Designing a minibinder against a SnoaL-like domain protein

The target is a SnoaL-like domain-containing protein from Alphaproteobacteria, and the sequence used may be just one domain of it.

Target sequence: MHPTIQKFHDYVLADNHDDVPSLMAEDITFQPPTYWATWNGRDAVGAVLGHVGAVFQDFEYRRVMGSDNDWALEFQCKVDGLDCVGVDLITLNEDGLMQHFEVVMRPYKTIGALREAMNARVMKDPAFLKHKSALS

The 84-residue starting minibinder: SEEETAAELSRFAGEVPLEDLARQVKEKGESPNDALKPVMSRALKKWKKKRLGSEDAEPSEEVKQIAAAVEFENFFKLEDLVHQ

The site combines a target loop carrying Y35, W36, A37 and W39 with a mostly helical stretch from R115 to the C-terminus. The binder meets it mainly through helix 4, with N33 reaching in from helix 3. Nothing here was measured experimentally; all structures and binding effects are computational predictions. Each design is built on the current lead, initially the starting binder, and compared with it.

1. The first design is H83D, and the predicted verdict is an impaired binder. Binder H83 rests against target W36. With aspartate there, the complex cannot be modelled reliably, so there are no new contacts to read. A short, charged side chain is plausibly a poor partner for the tryptophan ring. The starting binder remains the lead.

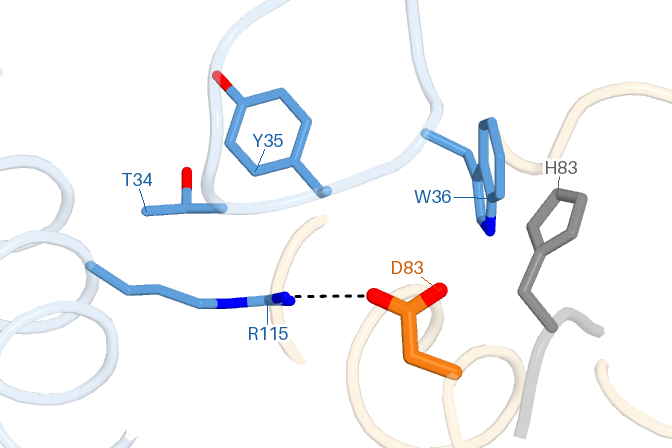
H83D near target Y35, W36 and R115, with the old side chain gray, the new one orange and target residues blue. Here and below, any dashes link polar atoms that lie close in one sampled model; the text follows the consensus of the predictions, so the two can differ.

2. Relative to the current lead, E71P makes the predicted interaction weaker. Binder E71, in helix 4, lies against target K132 and forms a salt bridge with it, while the proline version yields no trustworthy bound structure. Proline removes the charge, but it also lacks the backbone NH that a helix needs, so it may disturb the main binding helix. E71 stays.

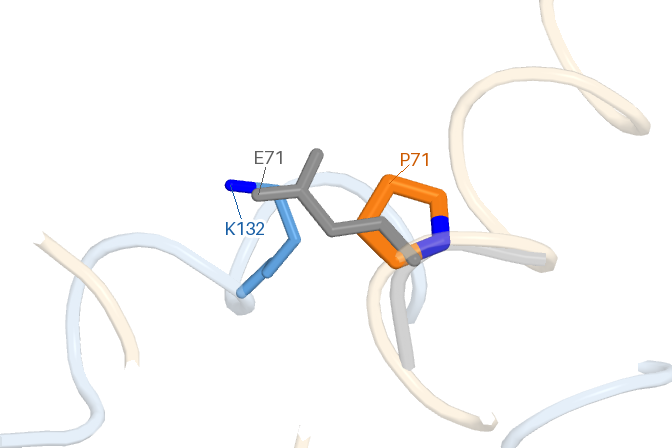
E71P beside target K132.

3. Incorporating F72L is predicted to boost affinity. Binder F72, in the middle of helix 4, touches target W39, M123, F128, L129, K132 and L135, whereas leucine touches only M123. The contacts alone do not explain the gain. Possibly the ring is too bulky for this hydrophobic patch, and leucine lets the helix sit more comfortably. F72L is carried forward.

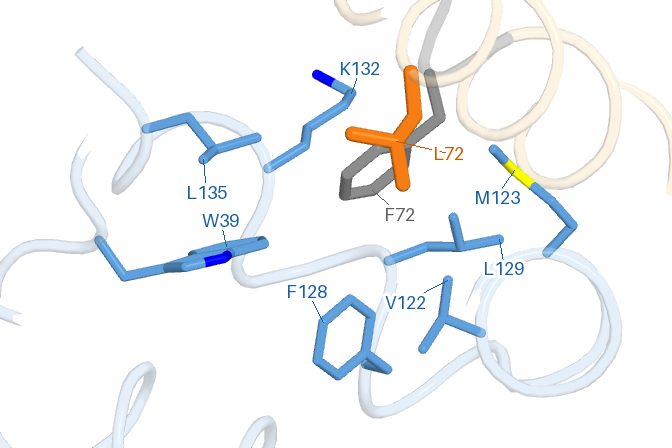
F72L among target W39, M123, F128, L129, K132 and L135.

4. Predicted affinity after L72I is sharply reduced. Leucine's contact with target M123 gives way to a complex with no dependable placement. The two side chains are equally large and similarly greasy, which points to shape: isoleucine branches right next to the backbone, where it may crowd its neighbours and suit the helix less well. The lead keeps L72.

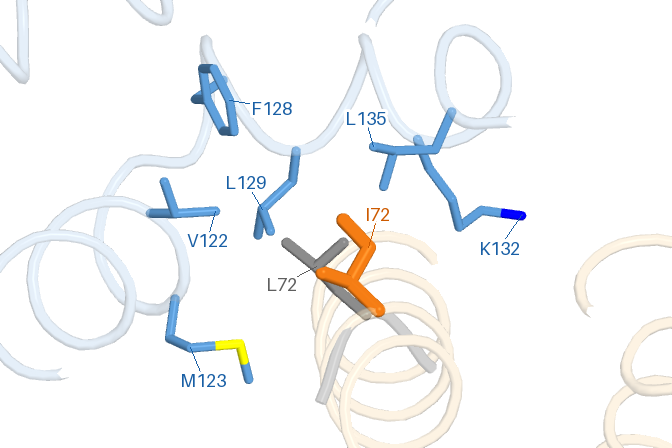
L72I with target V122, M123, F128 and L129.

5. Set against the current lead, Q65N shows superior predicted binding. Both amides, early in helix 4, touch target P126, but in the new model binder A68 also settles against target L129. Shortening the side chain by a methylene may let this end of the helix come closer. Q65N joins the lead.

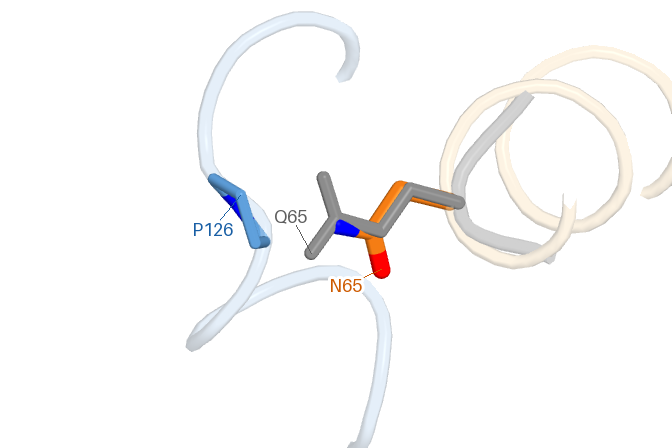
Q65N next to target P126.

6. Next is N65Y/A69I, for which the predicted verdict is a severely impaired binder. The tyrosine keeps target P126, reaches L129 and hydrogen bonds to the backbone of M123. Isoleucine touches the same target residues as alanine did, M123 and L129. Elsewhere, binder E73 picks up M123 while binder A68 loses L129. Extra bulk may be wedging the helix out of position despite the added contacts, though neither replacement can be blamed individually. Both are dropped.

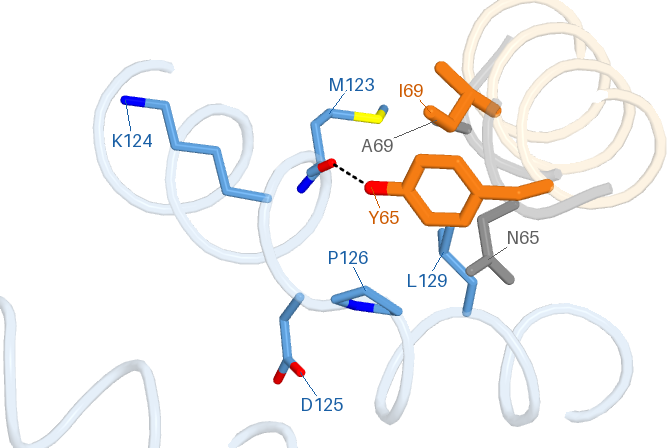
N65Y/A69I facing target M123, P126 and L129.

7. Compared with the current lead, E71D/F75M weakens the modelled interaction. Aspartate preserves the salt bridge to target K132. Methionine, also on helix 4, retains target L135 but trades the A37 contact of binder F75 for one with K132. Binder N33 gains a hydrogen bond to K132, and binder A68 loses touch with that lysine. A flexible chain may span the gap between A37 and L135 less well than a ring, but the shorter acid could also contribute. Neither is kept.

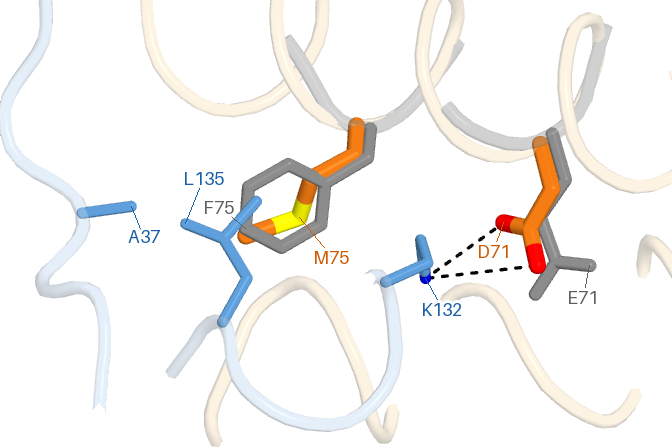
E71D/F75M with target A37, K132 and L135.

8. Introducing T5I/E79D is expected to raise affinity. Binder position 5, in helix 1, has no lasting contact with the target as either residue. In the current lead, binder E79 touches only target A37 and hydrogen bonds to its backbone; aspartate does both with W36 as well as A37. The shorter acid seems better placed to accept hydrogen bonds from this loop, although an indirect effect of T5I cannot be excluded. Both are carried forward.

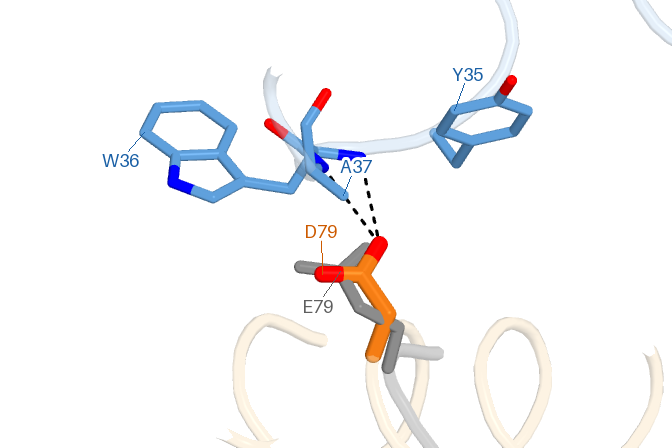
E79D at the target loop containing Y35, W36 and A37.

9. Computed affinity after F76L/D79E is reduced. Binder F76 lies against target Y35, N119, M123 and L135, and leucine keeps only Y35. Glutamate still touches target A37, but loses W36 and the hydrogen bonds to the loop backbone. Binder F75 gains target S136, while binder A68 and L72 lose L129 and binder N33 loses a hydrogen bond to the backbone of K132. Both positions give up contacts, so either could be responsible. The lead is unchanged.

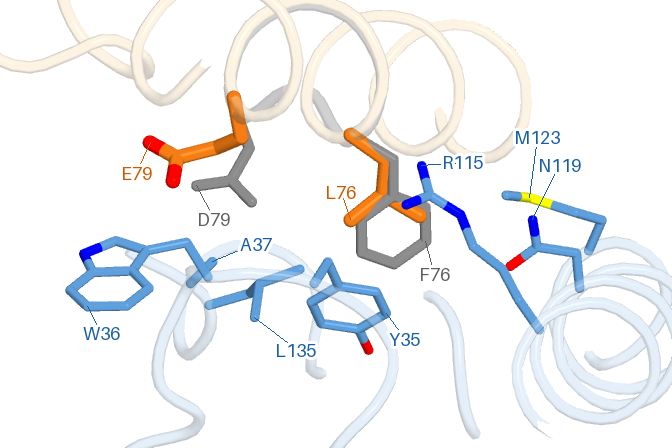
F76L/D79E with target Y35, W36, A37, N119, M123 and L135.

10. When F76A is set against the current lead, its predicted binding is far inferior. All the packing of the phenyl ring disappears, leaving a backbone hydrogen bond to target R115. The surrounding contacts shift as in design 9, including the loss of target L129 by binder A68 and L72. A methyl group apparently cannot fill the space between the target's loop and its helical stretch. F76 stays.

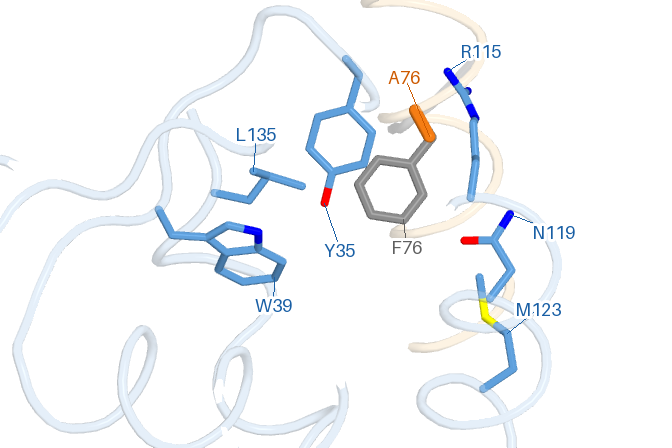
F76A among target Y35, R115, N119, M123 and L135.

11. For H83L, the predicted verdict is an essentially equivalent binder. Leucine leans on target W36 just as histidine does. Read alongside design 1, this suggests that the position needs something able to cover the tryptophan, and that it need not be aromatic. The lead retains H83.

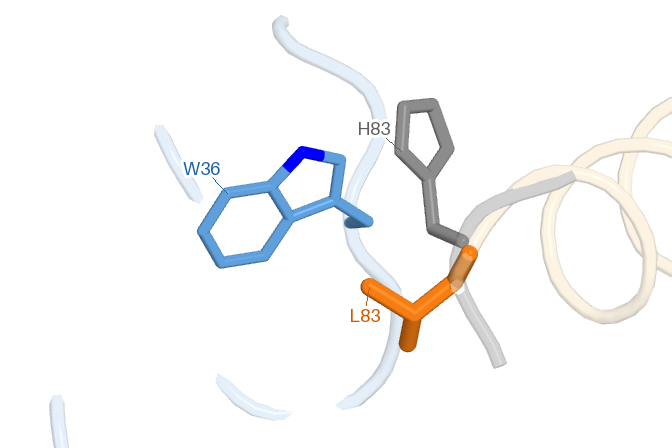
H83L against target W36.

12. Relative to the current lead, L72F makes the predicted interaction much weaker. Binder L72 now touches target M123 and L129. The restored ring reaches W39, F128, L129, K132 and L135, but not M123. This agrees with design 3 in a different background: phenylalanine touches more of the target, yet leucine appears to fit better. L72 is retained.

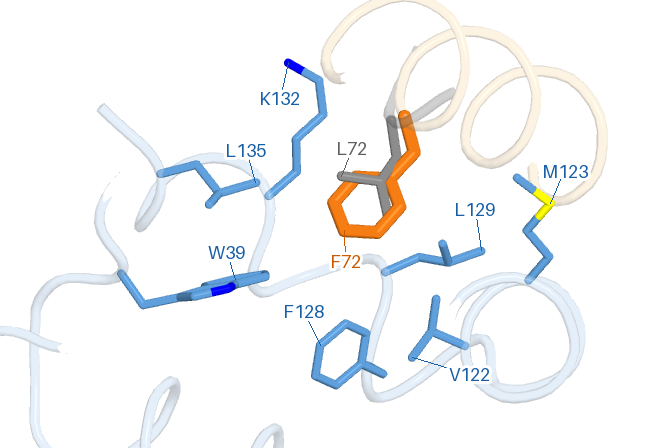
L72F among target W39, M123, F128, L129, K132 and L135.

13. Incorporating F76D is predicted to cut affinity heavily. In place of the ring's packing, aspartate forms a salt bridge and a backbone hydrogen bond with target R115, plus a hydrogen bond to N119. Binder E73 gains target M123, but binder A69 loses it and binder L72 loses L129. The polar bonds probably cannot repay the lost hydrophobic contact and the cost of stripping water from a carboxylate. The replacement is discarded.

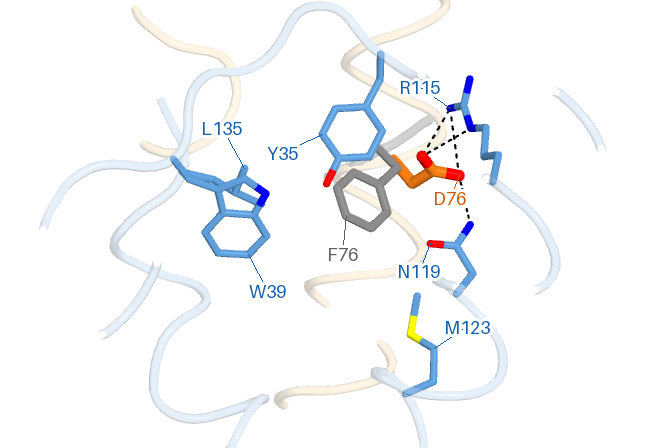
F76D with target Y35, R115, N119, M123 and L135.

14. Predicted affinity after P32K is improved. Binder P32, in helix 3, has no consistent contact with the target, and lysine only grazes target A37 and S136. Neighbouring binder N33 even loses its hydrogen bond to the backbone of target K132. These contacts offer no clear explanation, though removing proline might relax the local backbone. P32K becomes part of the lead.

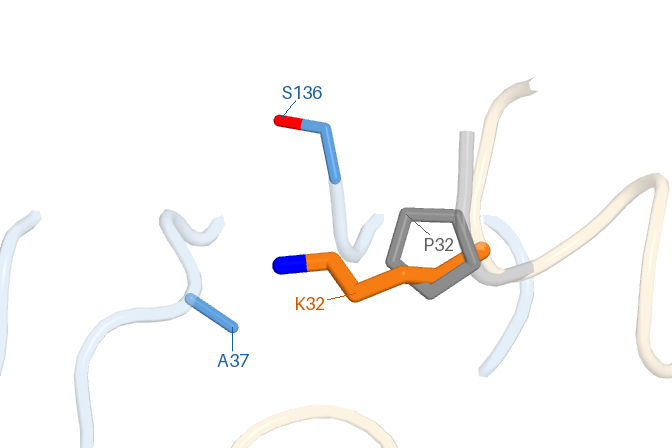
P32K near target A37 and S136.

15. Measured against the current lead in the models, S1G/E71Q is practically indistinguishable in predicted binding. Binder position 1 sits in a terminal loop and holds no regular target contact before or after. Glutamine still lies along target K132 but cannot form the salt bridge, and binder L72 loses target L129. Neither loss registers as an overall cost, and the pair is not adopted.

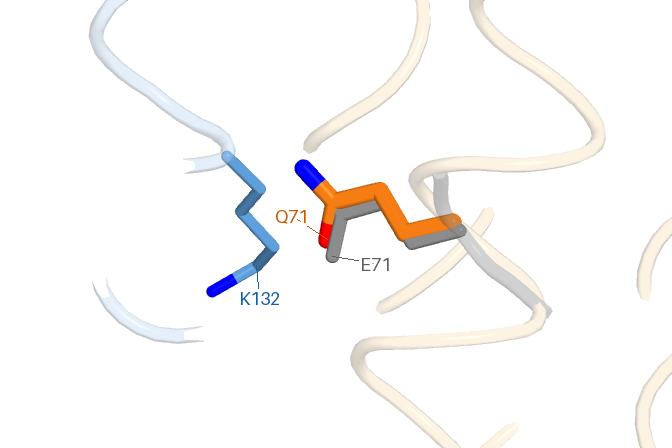
E71Q, from the S1G/E71Q design, beside target K132.

16. With E71Q alone, the predicted verdict is an equivalent binder. Contact with target K132 again survives without the salt bridge, so the charge appears dispensable, perhaps because water competes for it. The trouble with proline in design 2 therefore more likely comes from the helix backbone. The lead keeps E71.

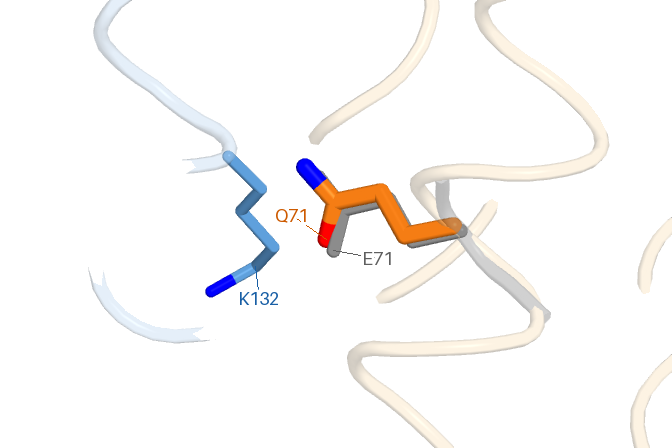
E71Q alone beside target K132.

17. Relative to the current lead, N33H/F76L leaves the predicted interaction neither clearly stronger nor weaker. Histidine preserves the hydrogen bond from binder position 33 to the backbone of target L135. Leucine again touches only target Y35. Binder F75 swaps target A37 for S136, and binder E71 loses its salt bridge. Leucine is thus tolerated at 76 in this setting, which casts suspicion on D79E in design 9, although N33H or the acquired P32K could be compensating. Neither replacement is kept.

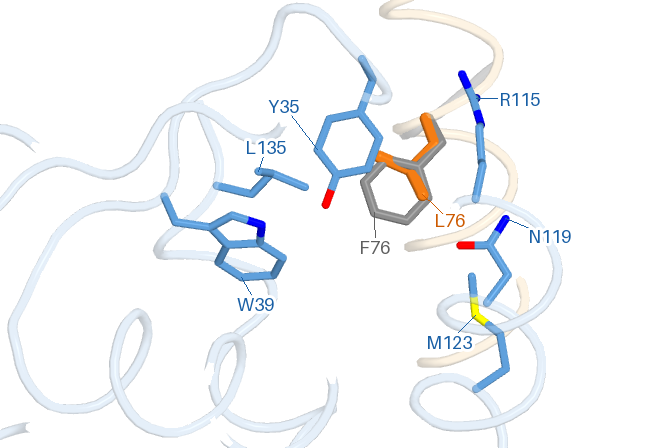
F76L, from the N33H/F76L design, with target Y35, N119, M123 and L135.

The best design overall is number 14, which carries T5I/P32K/Q65N/F72L/E79D. It is predicted to bind far better than the starting binder, and its interface is modelled with confidence.

Final sequence: SEEEIAAELSRFAGEVPLEDLARQVKEKGESKNDALKPVMSRALKKWKKKRLGSEDAEPSEEVKNIAAAVELENFFKLDDLVHQ

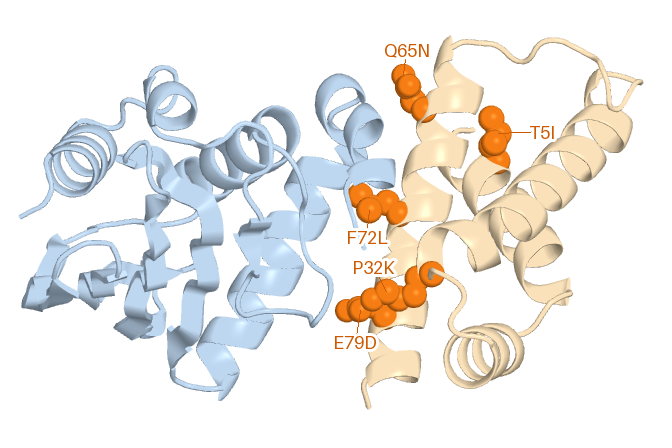
The final complex, with the target pale blue, the binder pale orange and side chains that differ from the start shown as orange spheres.

The predictions favor a binder whose helix 4 fits closely along this site, with shape mattering more than the length of the contact list. At the centre, they favor leucine at binder position 72 against target M123 and L129, and a sizeable hydrophobic residue at 76, where phenylalanine reaches target Y35, N119, M123 and L135. Binder F75 covers target A37 and L135. Toward the start of the helix, compact N65, A68 and A69 suit the target surface around P126 and L129.

At the target loop, the models lean toward aspartate at binder position 79 for backbone hydrogen bonds to W36 and A37, with histidine or leucine at 83 covering W36. Binder position 71 accepts glutamate or glutamine beside target K132, and lysine is preferred to proline at 32. Binder D80 pairs with target R115, but it is never varied, so its importance is unknown.

The predictions argue against phenylalanine or isoleucine at binder position 72, alanine or aspartate at 76, proline at 71, aspartate at 83, and enlarging 65 and 69 together.